Nanobody variants against ribonuclease P protein component 2

This site asks a binder to cover exposed tryptophan and leucine side chains while accommodating the lysines and carboxylates around them. Burying a hydrophobic surface is generally favorable, but burying a charge without a partner is costly. The target is ribonuclease P protein component 2 from Candidatus Woesearchaeota, and the binder is a nanobody. All structures and outcomes here are model predictions, and none comes from an experiment.

Target sequence: MKNLLGRCVLAKKIKPVLPSLREKKRYLVFEIISKKDIKSFSEVSSLIWQSSLSFLGEIETAKAGIWVLPDKWNQKKQMGMIKVNNKYVDKLKTVLALIKSFKKQQIFVKSVGVSGMINKADKKYLAM

Starting nanobody: EVQLVESGGGVVQPGGSLRLSCAASGFTVGSAFMYWYRQAAGIERELIASINHEGFKLYVDSVKGRFTISRDNSENTMYLQMNSLRAEDTGLYYCAAEVFLGSYGDPGGFEDYWGQGTLVTVSS

Structure prediction before any mutation:
């Protein structure tokens, strides 16, 4: 019932902000260094996600707010961008550093740069 | 214009099952991070399950193996299947979403939304 929104407000409900959204966001640009390029964004995202689960566990991964940005993946450069909670930037750098292989080839995931501004991270680190 | 509406709560005996629904409008559930939280009396809301924009699912230990999060993109709806319910599962269950609605810019375009909650009572 539509007028119940006012009655629900009388129940004094406070609309909380999600824990992952209460913190400032950071945008980390990464580069994959490998002999053979990884062609699929899904494979790149899965590598990062699985490493996060392994290092941080499920609860901390959910709180980290890790969002590997599909529209920022550059297959030619083997570079991409991750949104992360500012408190988890150092942990994310560790998550990336722990990725050592993909499909039996040795790889390294390098943290190129971090910014609080997505367009600045793009210009400075990704578009180079 | 973004809305999340929960349904499916009710009273159930210990060991029973319920399926919660979270109908979304104003964005596509398949492109967002979606969450289930619960709130017992006197306690802050706690995350219990999430599903990211690629379909990866997370559960807290207290519900793992008993609850299943899922989504149906054709119905634009997220679900929580709750099995083997216990008295400590009693609480107000909220769906929530982190959604990208803006263009890229500073300070960014990610927004959060909450439903109003649906009550689950587990009692004999």

Numbering runs sequentially along each chain and follows no antibody scheme. At the start, binder Phe33, His53, Glu98 and Phe110, drawn from all three CDR loops, surround target Trp67, while binder Phe56 and Leu58 lie against target Trp49. Each variant is built on the template, the best design so far, and compared with it.

Asn52→Phe, in CDR2, lowers predicted affinity. The asparagine only grazes target Trp49, and with phenylalanine the complex cannot be placed reliably. There may be too little room for a ring here.

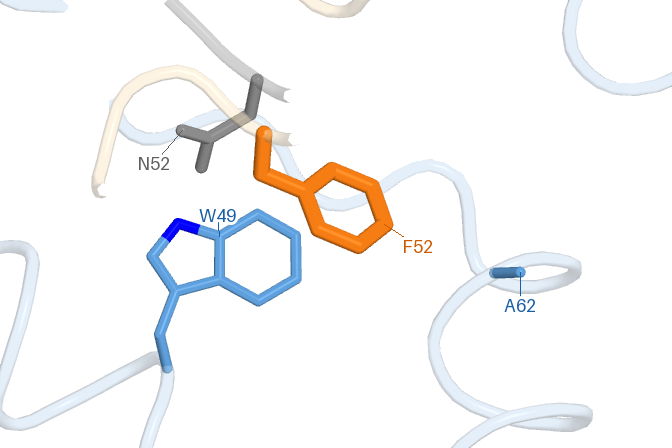
Asn52→Phe, with the old side chain in gray, the new one in orange, and target Trp49 and Ala62 in blue. Each close-up shows one of several predicted models, with close polar atoms joined by dashes; the text goes by what most predictions agree on, which may be fewer bonds.

Ala32→Ile, His53→Met and Glu98→Ile together have a negative predicted effect. In the template, Ala32 brushes target Trp67 and His53 rests on it, while Glu98 contacts target Leu21 and Trp67 and forms a salt bridge with Lys83. The variant's binding geometry is uncertain. Losing the charge pair is a plausible cost, but the three mutations cannot be separated.

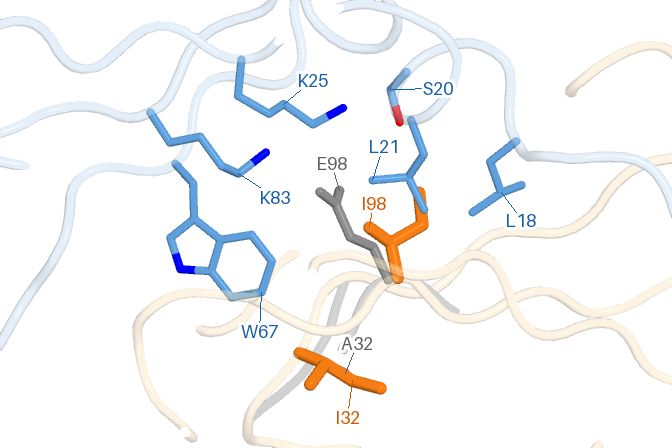
Glu98→Ile and Ala32→Ile, laid onto the template's pose, near target Leu21, Trp67 and Lys83.

With Leu58→His, predicted affinity is lower. This CDR2 leucine fits among target Trp49, Glu58, Thr61 and Ala62. No dependable arrangement emerges for histidine, whose rigid ring may suit that space poorly.

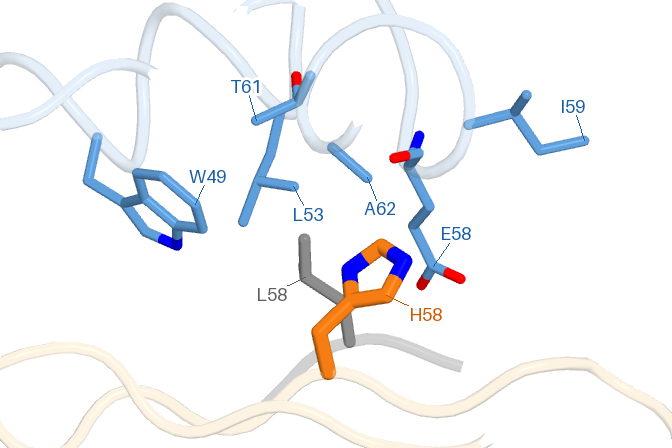
Leu58→His among target Trp49, Glu58, Thr61 and Ala62.

Phe56→Tyr leaves predicted affinity about the same, and the template stays. The phenylalanine, in CDR2, lies along target Ser46 and Trp49. Tyrosine could offer a similar aromatic face, though its placement is too uncertain to tell.

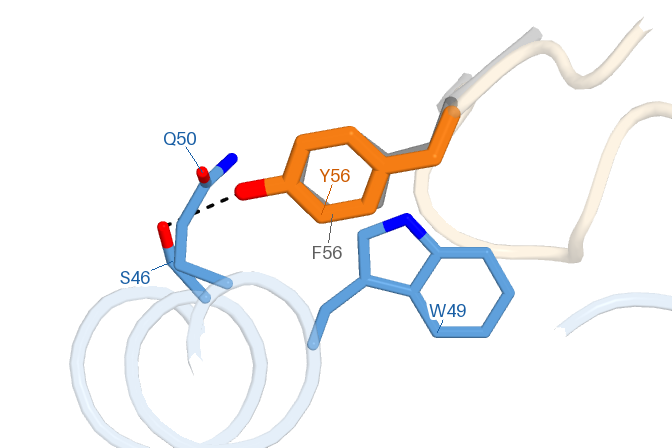
Phe56→Tyr beside target Ser46, Trp49 and Gln50.

The predicted effect of Leu58→Phe is negative. A bulkier side chain replaces the leucine that touches target Trp49 and the helical stretch from Glu58 to Ala62, and the binding mode becomes unclear. Both a polar and a nonpolar ring fare worse here, which suggests a limit on size or shape.

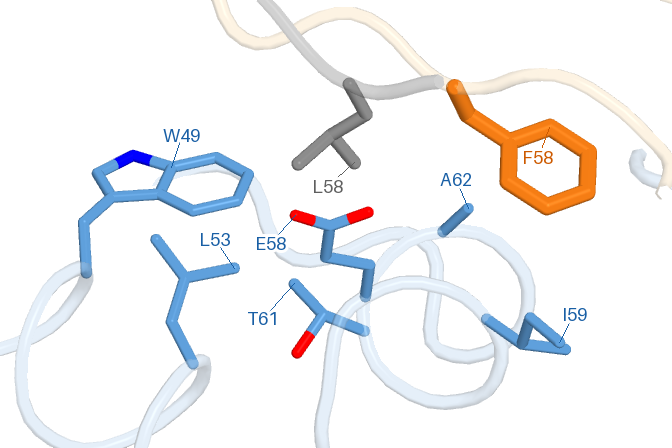
Leu58→Phe with target Trp49, Leu53, Glu58 and Ala62.

Combining Leu58→Thr, Phe100→Tyr and Pro107→Ser gives much higher predicted affinity, and this variant becomes the template. Of the leucine's contacts, Thr58 keeps only target Glu58. In CDR3, Phe100 has no consistent partner, whereas Tyr100 lies against target Trp67, Leu69, Pro70 and Asp71 and hydrogen bonds to that aspartate. Pro107 hardly reaches target Tyr27, but Ser107 makes a backbone hydrogen bond to it, perhaps because removing the proline ring frees the main chain.

Elsewhere, binder Asn52 and Phe56 gain contact with target Trp49 and Gln50 respectively, and the backbone of binder Tyr59 hydrogen bonds to target Glu58. Binder Phe33 loses target Ile66. The added hydrogen bonds may explain the gain, but no single mutation can be credited.

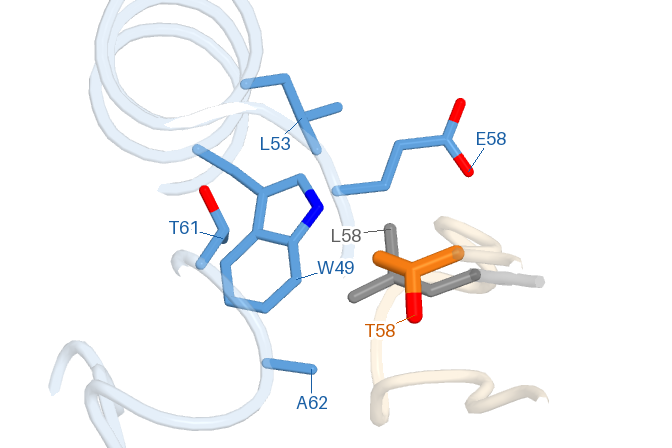
Leu58→Thr near target Trp49, Glu58, Thr61 and Ala62.

Gly105→His has an essentially neutral predicted effect and is not kept. The CDR3 glycine's backbone hydrogen bond to target Asn119 gives way to glancing contact with Ile118 and Asn119, while binder Phe33 regains target Ile66. The loss and the gain may cancel.

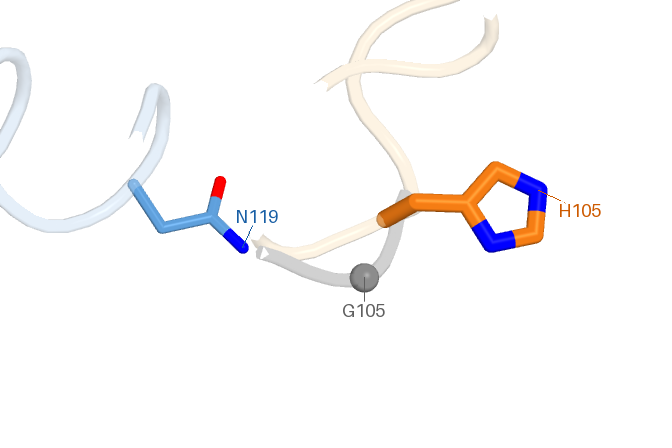
Gly105→His next to target Asn119.

Glu98→Ala, Tyr100→His and Asp106→Leu make predicted affinity far lower. All three alter well-connected CDR3 residues. Glu98 hydrogen bonds to target Ser20 and pairs with Lys83, and Tyr100 bonds to target Asp71. Asp106 rests on target Met117 and shares a backbone-to-backbone hydrogen bond with Ile118. The variant yields no trustworthy complex, and each mutation's share of the loss is unknown.

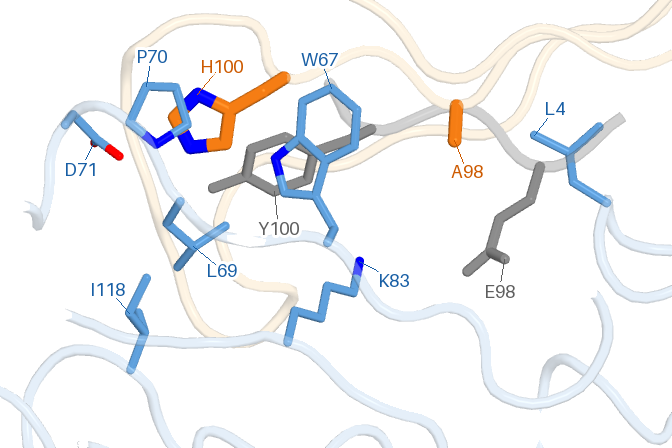
Tyr100→His and Glu98→Ala with target Trp67, Asp71 and Lys83.

For Gly105→Asn, predicted affinity is about unchanged, so glycine stays. Like histidine, asparagine gives up the backbone bond to target Asn119 and only skims Ile118 and Asn119. That bond appears to contribute little.

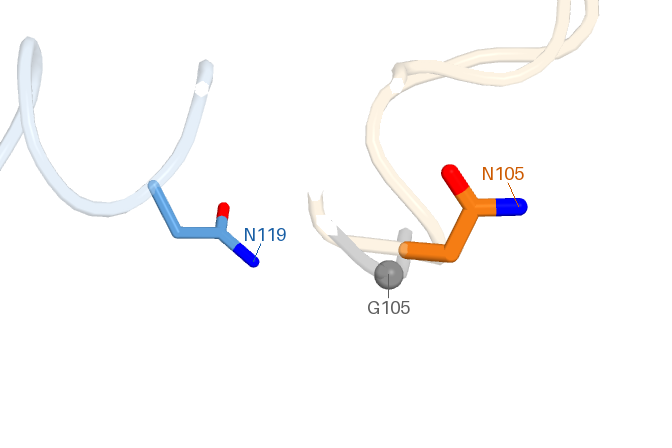
Gly105→Asn next to target Asn119.

Tyr100→Arg has a positive predicted effect and enters the template. Arginine keeps contact with target Trp67, gives up Leu69 and Pro70, and replaces the hydrogen bond to Asp71 with a salt bridge. Binder His53 gains a hydrogen bond to target Trp67, binder Glu54 moves its hydrogen bond from target Ser42 to Ser45 in place of simple packing there, and binder Phe56 loses target Gln50. Matching the aspartate's charge seems to be worth more than the ring's broader coverage.

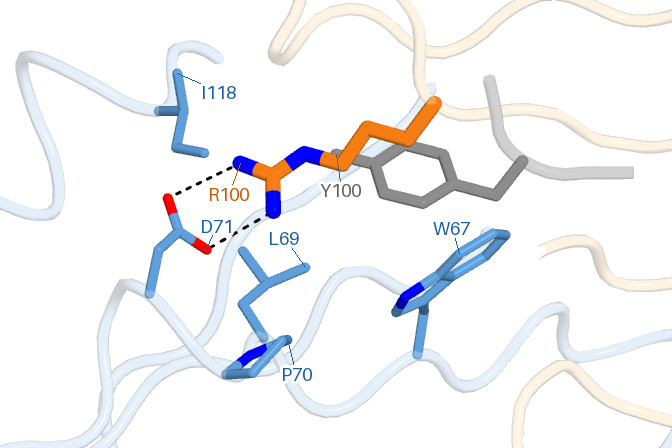
Tyr100→Arg with target Trp67, Leu69, Pro70 and Asp71.

Ser103→Asp makes no appreciable difference to predicted affinity and is set aside. Neither residue at this CDR3 position holds a lasting contact with the target, so the added charge probably stays in solvent.

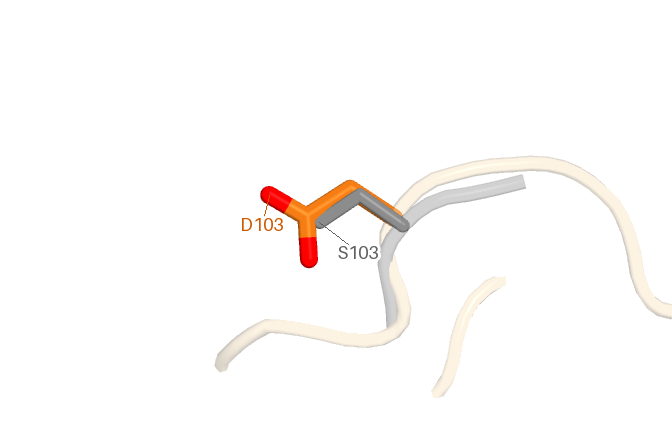
Ser103→Asp, with no target residue near enough to be drawn.

When Phe33→Tyr, Thr58→Val and Arg100→Tyr come together, the predicted effect is negative. Either ring at CDR1 position 33 touches target Trp49 and Trp67, and Val58 adds target Ala62. Tyr100 covers more surface but exchanges the salt bridge with target Asp71 for a hydrogen bond. Binder Leu47 and Phe56 lose target Ile59 and Ser46 respectively, and binder Tyr59 loses its backbone bond to target Glu58. Given the earlier comparison at position 100, removing arginine likely accounts for part of the decline.

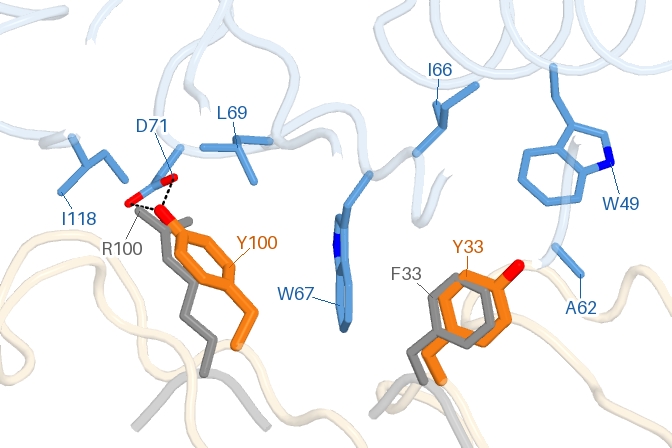
Arg100→Tyr and Phe33→Tyr near target Trp49, Trp67 and Asp71.

Ser31→Lys, Arg100→Asp and Asp106→Gly have a strongly negative predicted effect. Position 31 makes only faint contact with target Trp67 either way. Asp100 still touches that tryptophan but puts a negative charge beside target Asp71, and Gly106 loses hold of target Met117 and Ile118. The nanobody shifts, and hydrogen bonds to target Ser45, Asn119 and Tyr27 disappear. Charge repulsion and a looser CDR3 could both contribute.

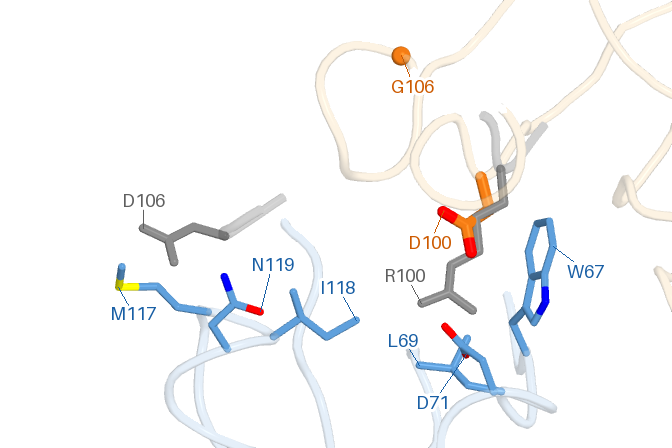
Arg100→Asp and Asp106→Gly with target Trp67, Asp71, Met117 and Ile118.

With Phe56→Arg, predicted affinity is higher, and the mutation is carried forward. Arginine lies against target Ser46 and Trp49, as phenylalanine does. Farther away, binder framework residue Leu47 gains contact with target Lys63, and binder Asp112 gains a salt bridge with target Lys25. A cation can interact favorably with a tryptophan ring, but the unchanged local partners leave the cause open.

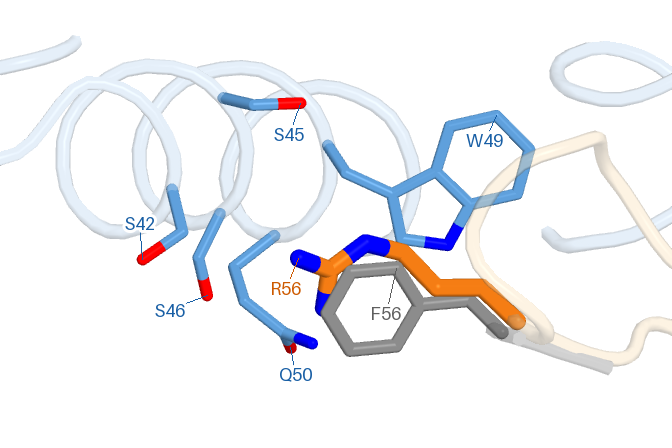
Phe56→Arg beside target Ser45, Ser46, Trp49 and Gln50.

Asp112→Glu sharply lowers predicted affinity. The CDR3 aspartate sits against target Leu21 and pairs with Lys25, whereas the glutamate variant cannot be positioned with confidence. Because the charge is preserved, the likely problem is the extra methylene, which would displace the carboxylate.

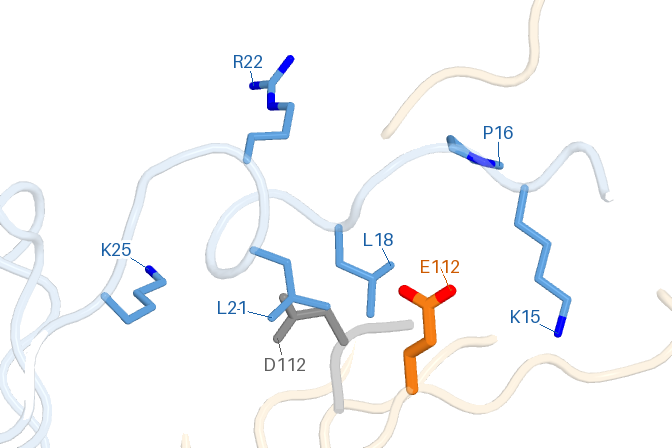
Asp112→Glu among target Leu18, Leu21, Arg22 and Lys25.

For Asp106→Val, the predicted effect is large and negative. The aspartate contacts target Met117 and bonds through its backbone to that of Ile118, and valine leaves the complex poorly defined. Although the bond uses main-chain atoms, the aspartate side chain may maintain the loop shape that allows it. This would also fit the losses in the variants carrying leucine or glycine here.

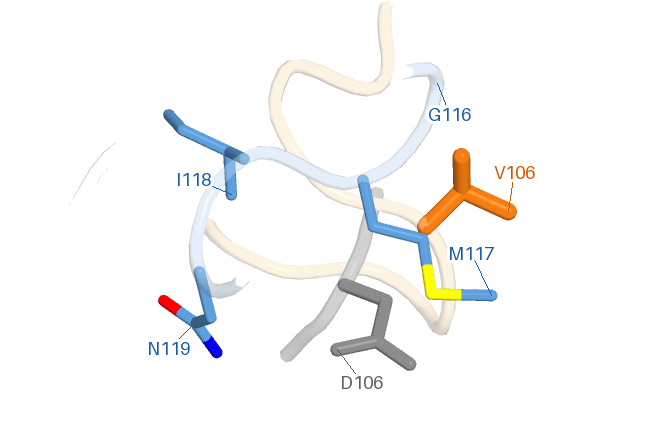
Asp106→Val, laid onto the template's pose, near target Gly116, Met117, Ile118 and Asn119.

Arg56→Tyr, Thr58→Val and Arg100→Tyr give much lower predicted affinity. Tyr56 keeps target Trp49 and trades Ser46 for a hydrogen bond to Gln50. Val58 adds target Ile59 and Ala62. Tyr100 adds target Leu69 and Pro70 but has a hydrogen bond to Asp71 in place of the salt bridge. Binder Ser103 also gains hydrogen bonds to target Asp71, while binder Phe33 loses target Gly65 and binder Tyr35 loses target Leu21 and Ala62. The new contacts apparently cannot make up for removing two arginines, each favored when introduced alone.

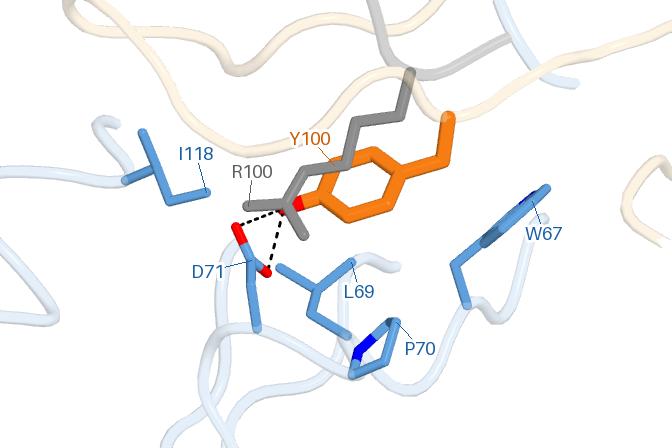
Arg100→Tyr with target Trp67, Leu69, Pro70 and Asp71.

The combination of Tyr59→Lys, Ser107→Arg and Tyr113→Phe has a negative predicted effect. Binder positions 59 and 107 retain their backbone hydrogen bonds to target Glu58 and Tyr27 respectively, and position 113 loses only a marginal contact with target Leu21. Binder Tyr35 also loses target Leu21 and Ala62, and binder Leu47 loses target Lys63. Contacts at the mutated positions explain little, so the cost may be indirect.

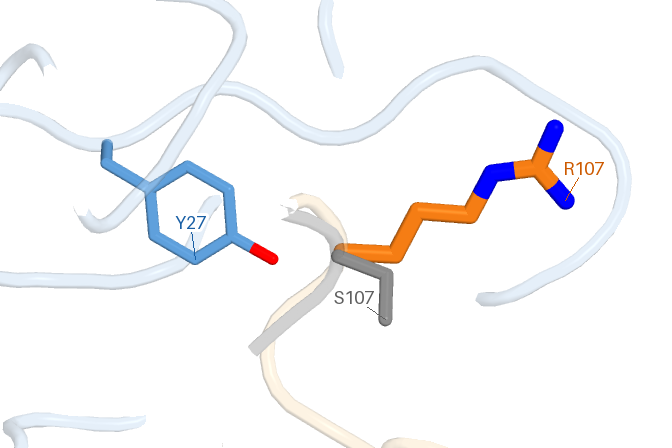
Ser107→Arg beside target Tyr27.

The best design overall is the template carrying Phe56→Arg, Leu58→Thr, Phe100→Arg and Pro107→Ser relative to the start. Its predicted affinity is much higher than that of the starting nanobody, and its interface is modelled with confidence.

Final nanobody: EVQLVESGGGVVQPGGSLRLSCAASGFTVGSAFMYWYRQAAGIERELIASINHEGRKTYVDSVKGRFTISRDNSENTMYLQMNSLRAEDTGLYYCAAEVRLGSYGDSGGFEDYWGQGTLVTVSS

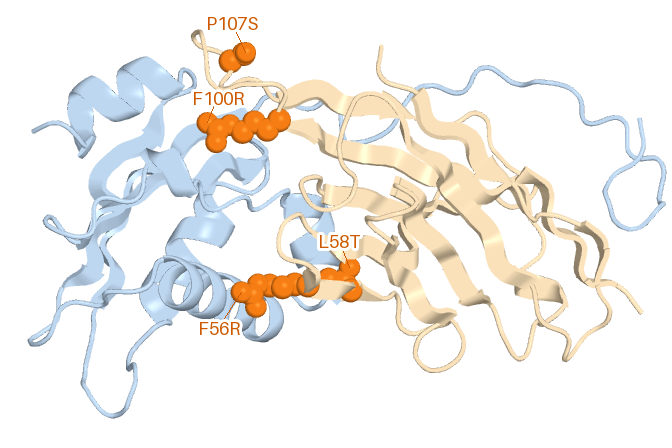
The whole final complex, with the target in pale blue, the binder in pale orange, and side chains that differ from the start as orange spheres.

The predictions favor a binder that covers the target's two tryptophans and pairs the charges around them. Binder Phe33, His53 and Phe110 supply rings around target Trp67, and arginine is preferred to phenylalanine at position 56, against target Trp49. At position 100, arginine is favored for touching target Trp67 while pairing with Asp71. Binder Glu98 and Asp112 supply acids for target Lys25, with Glu98 also reaching Lys83, and binder Lys64 pairs with target Glu58. Aspartate is the preferred residue at both 106 and 112. Small polar residues at binder positions 58 and 107 belong to the best combination, though neither is tested alone.

The predictions disfavor phenylalanine at binder position 52, rings at 58, valine at 106, a longer acid at 112 and, probably, a negative charge facing target Asp71. Positions 103 and 105 tolerate the mutations tried without benefiting from them. Across this site, well-placed charges and backbone pairing appear to do more for predicted affinity than additional hydrophobic contact.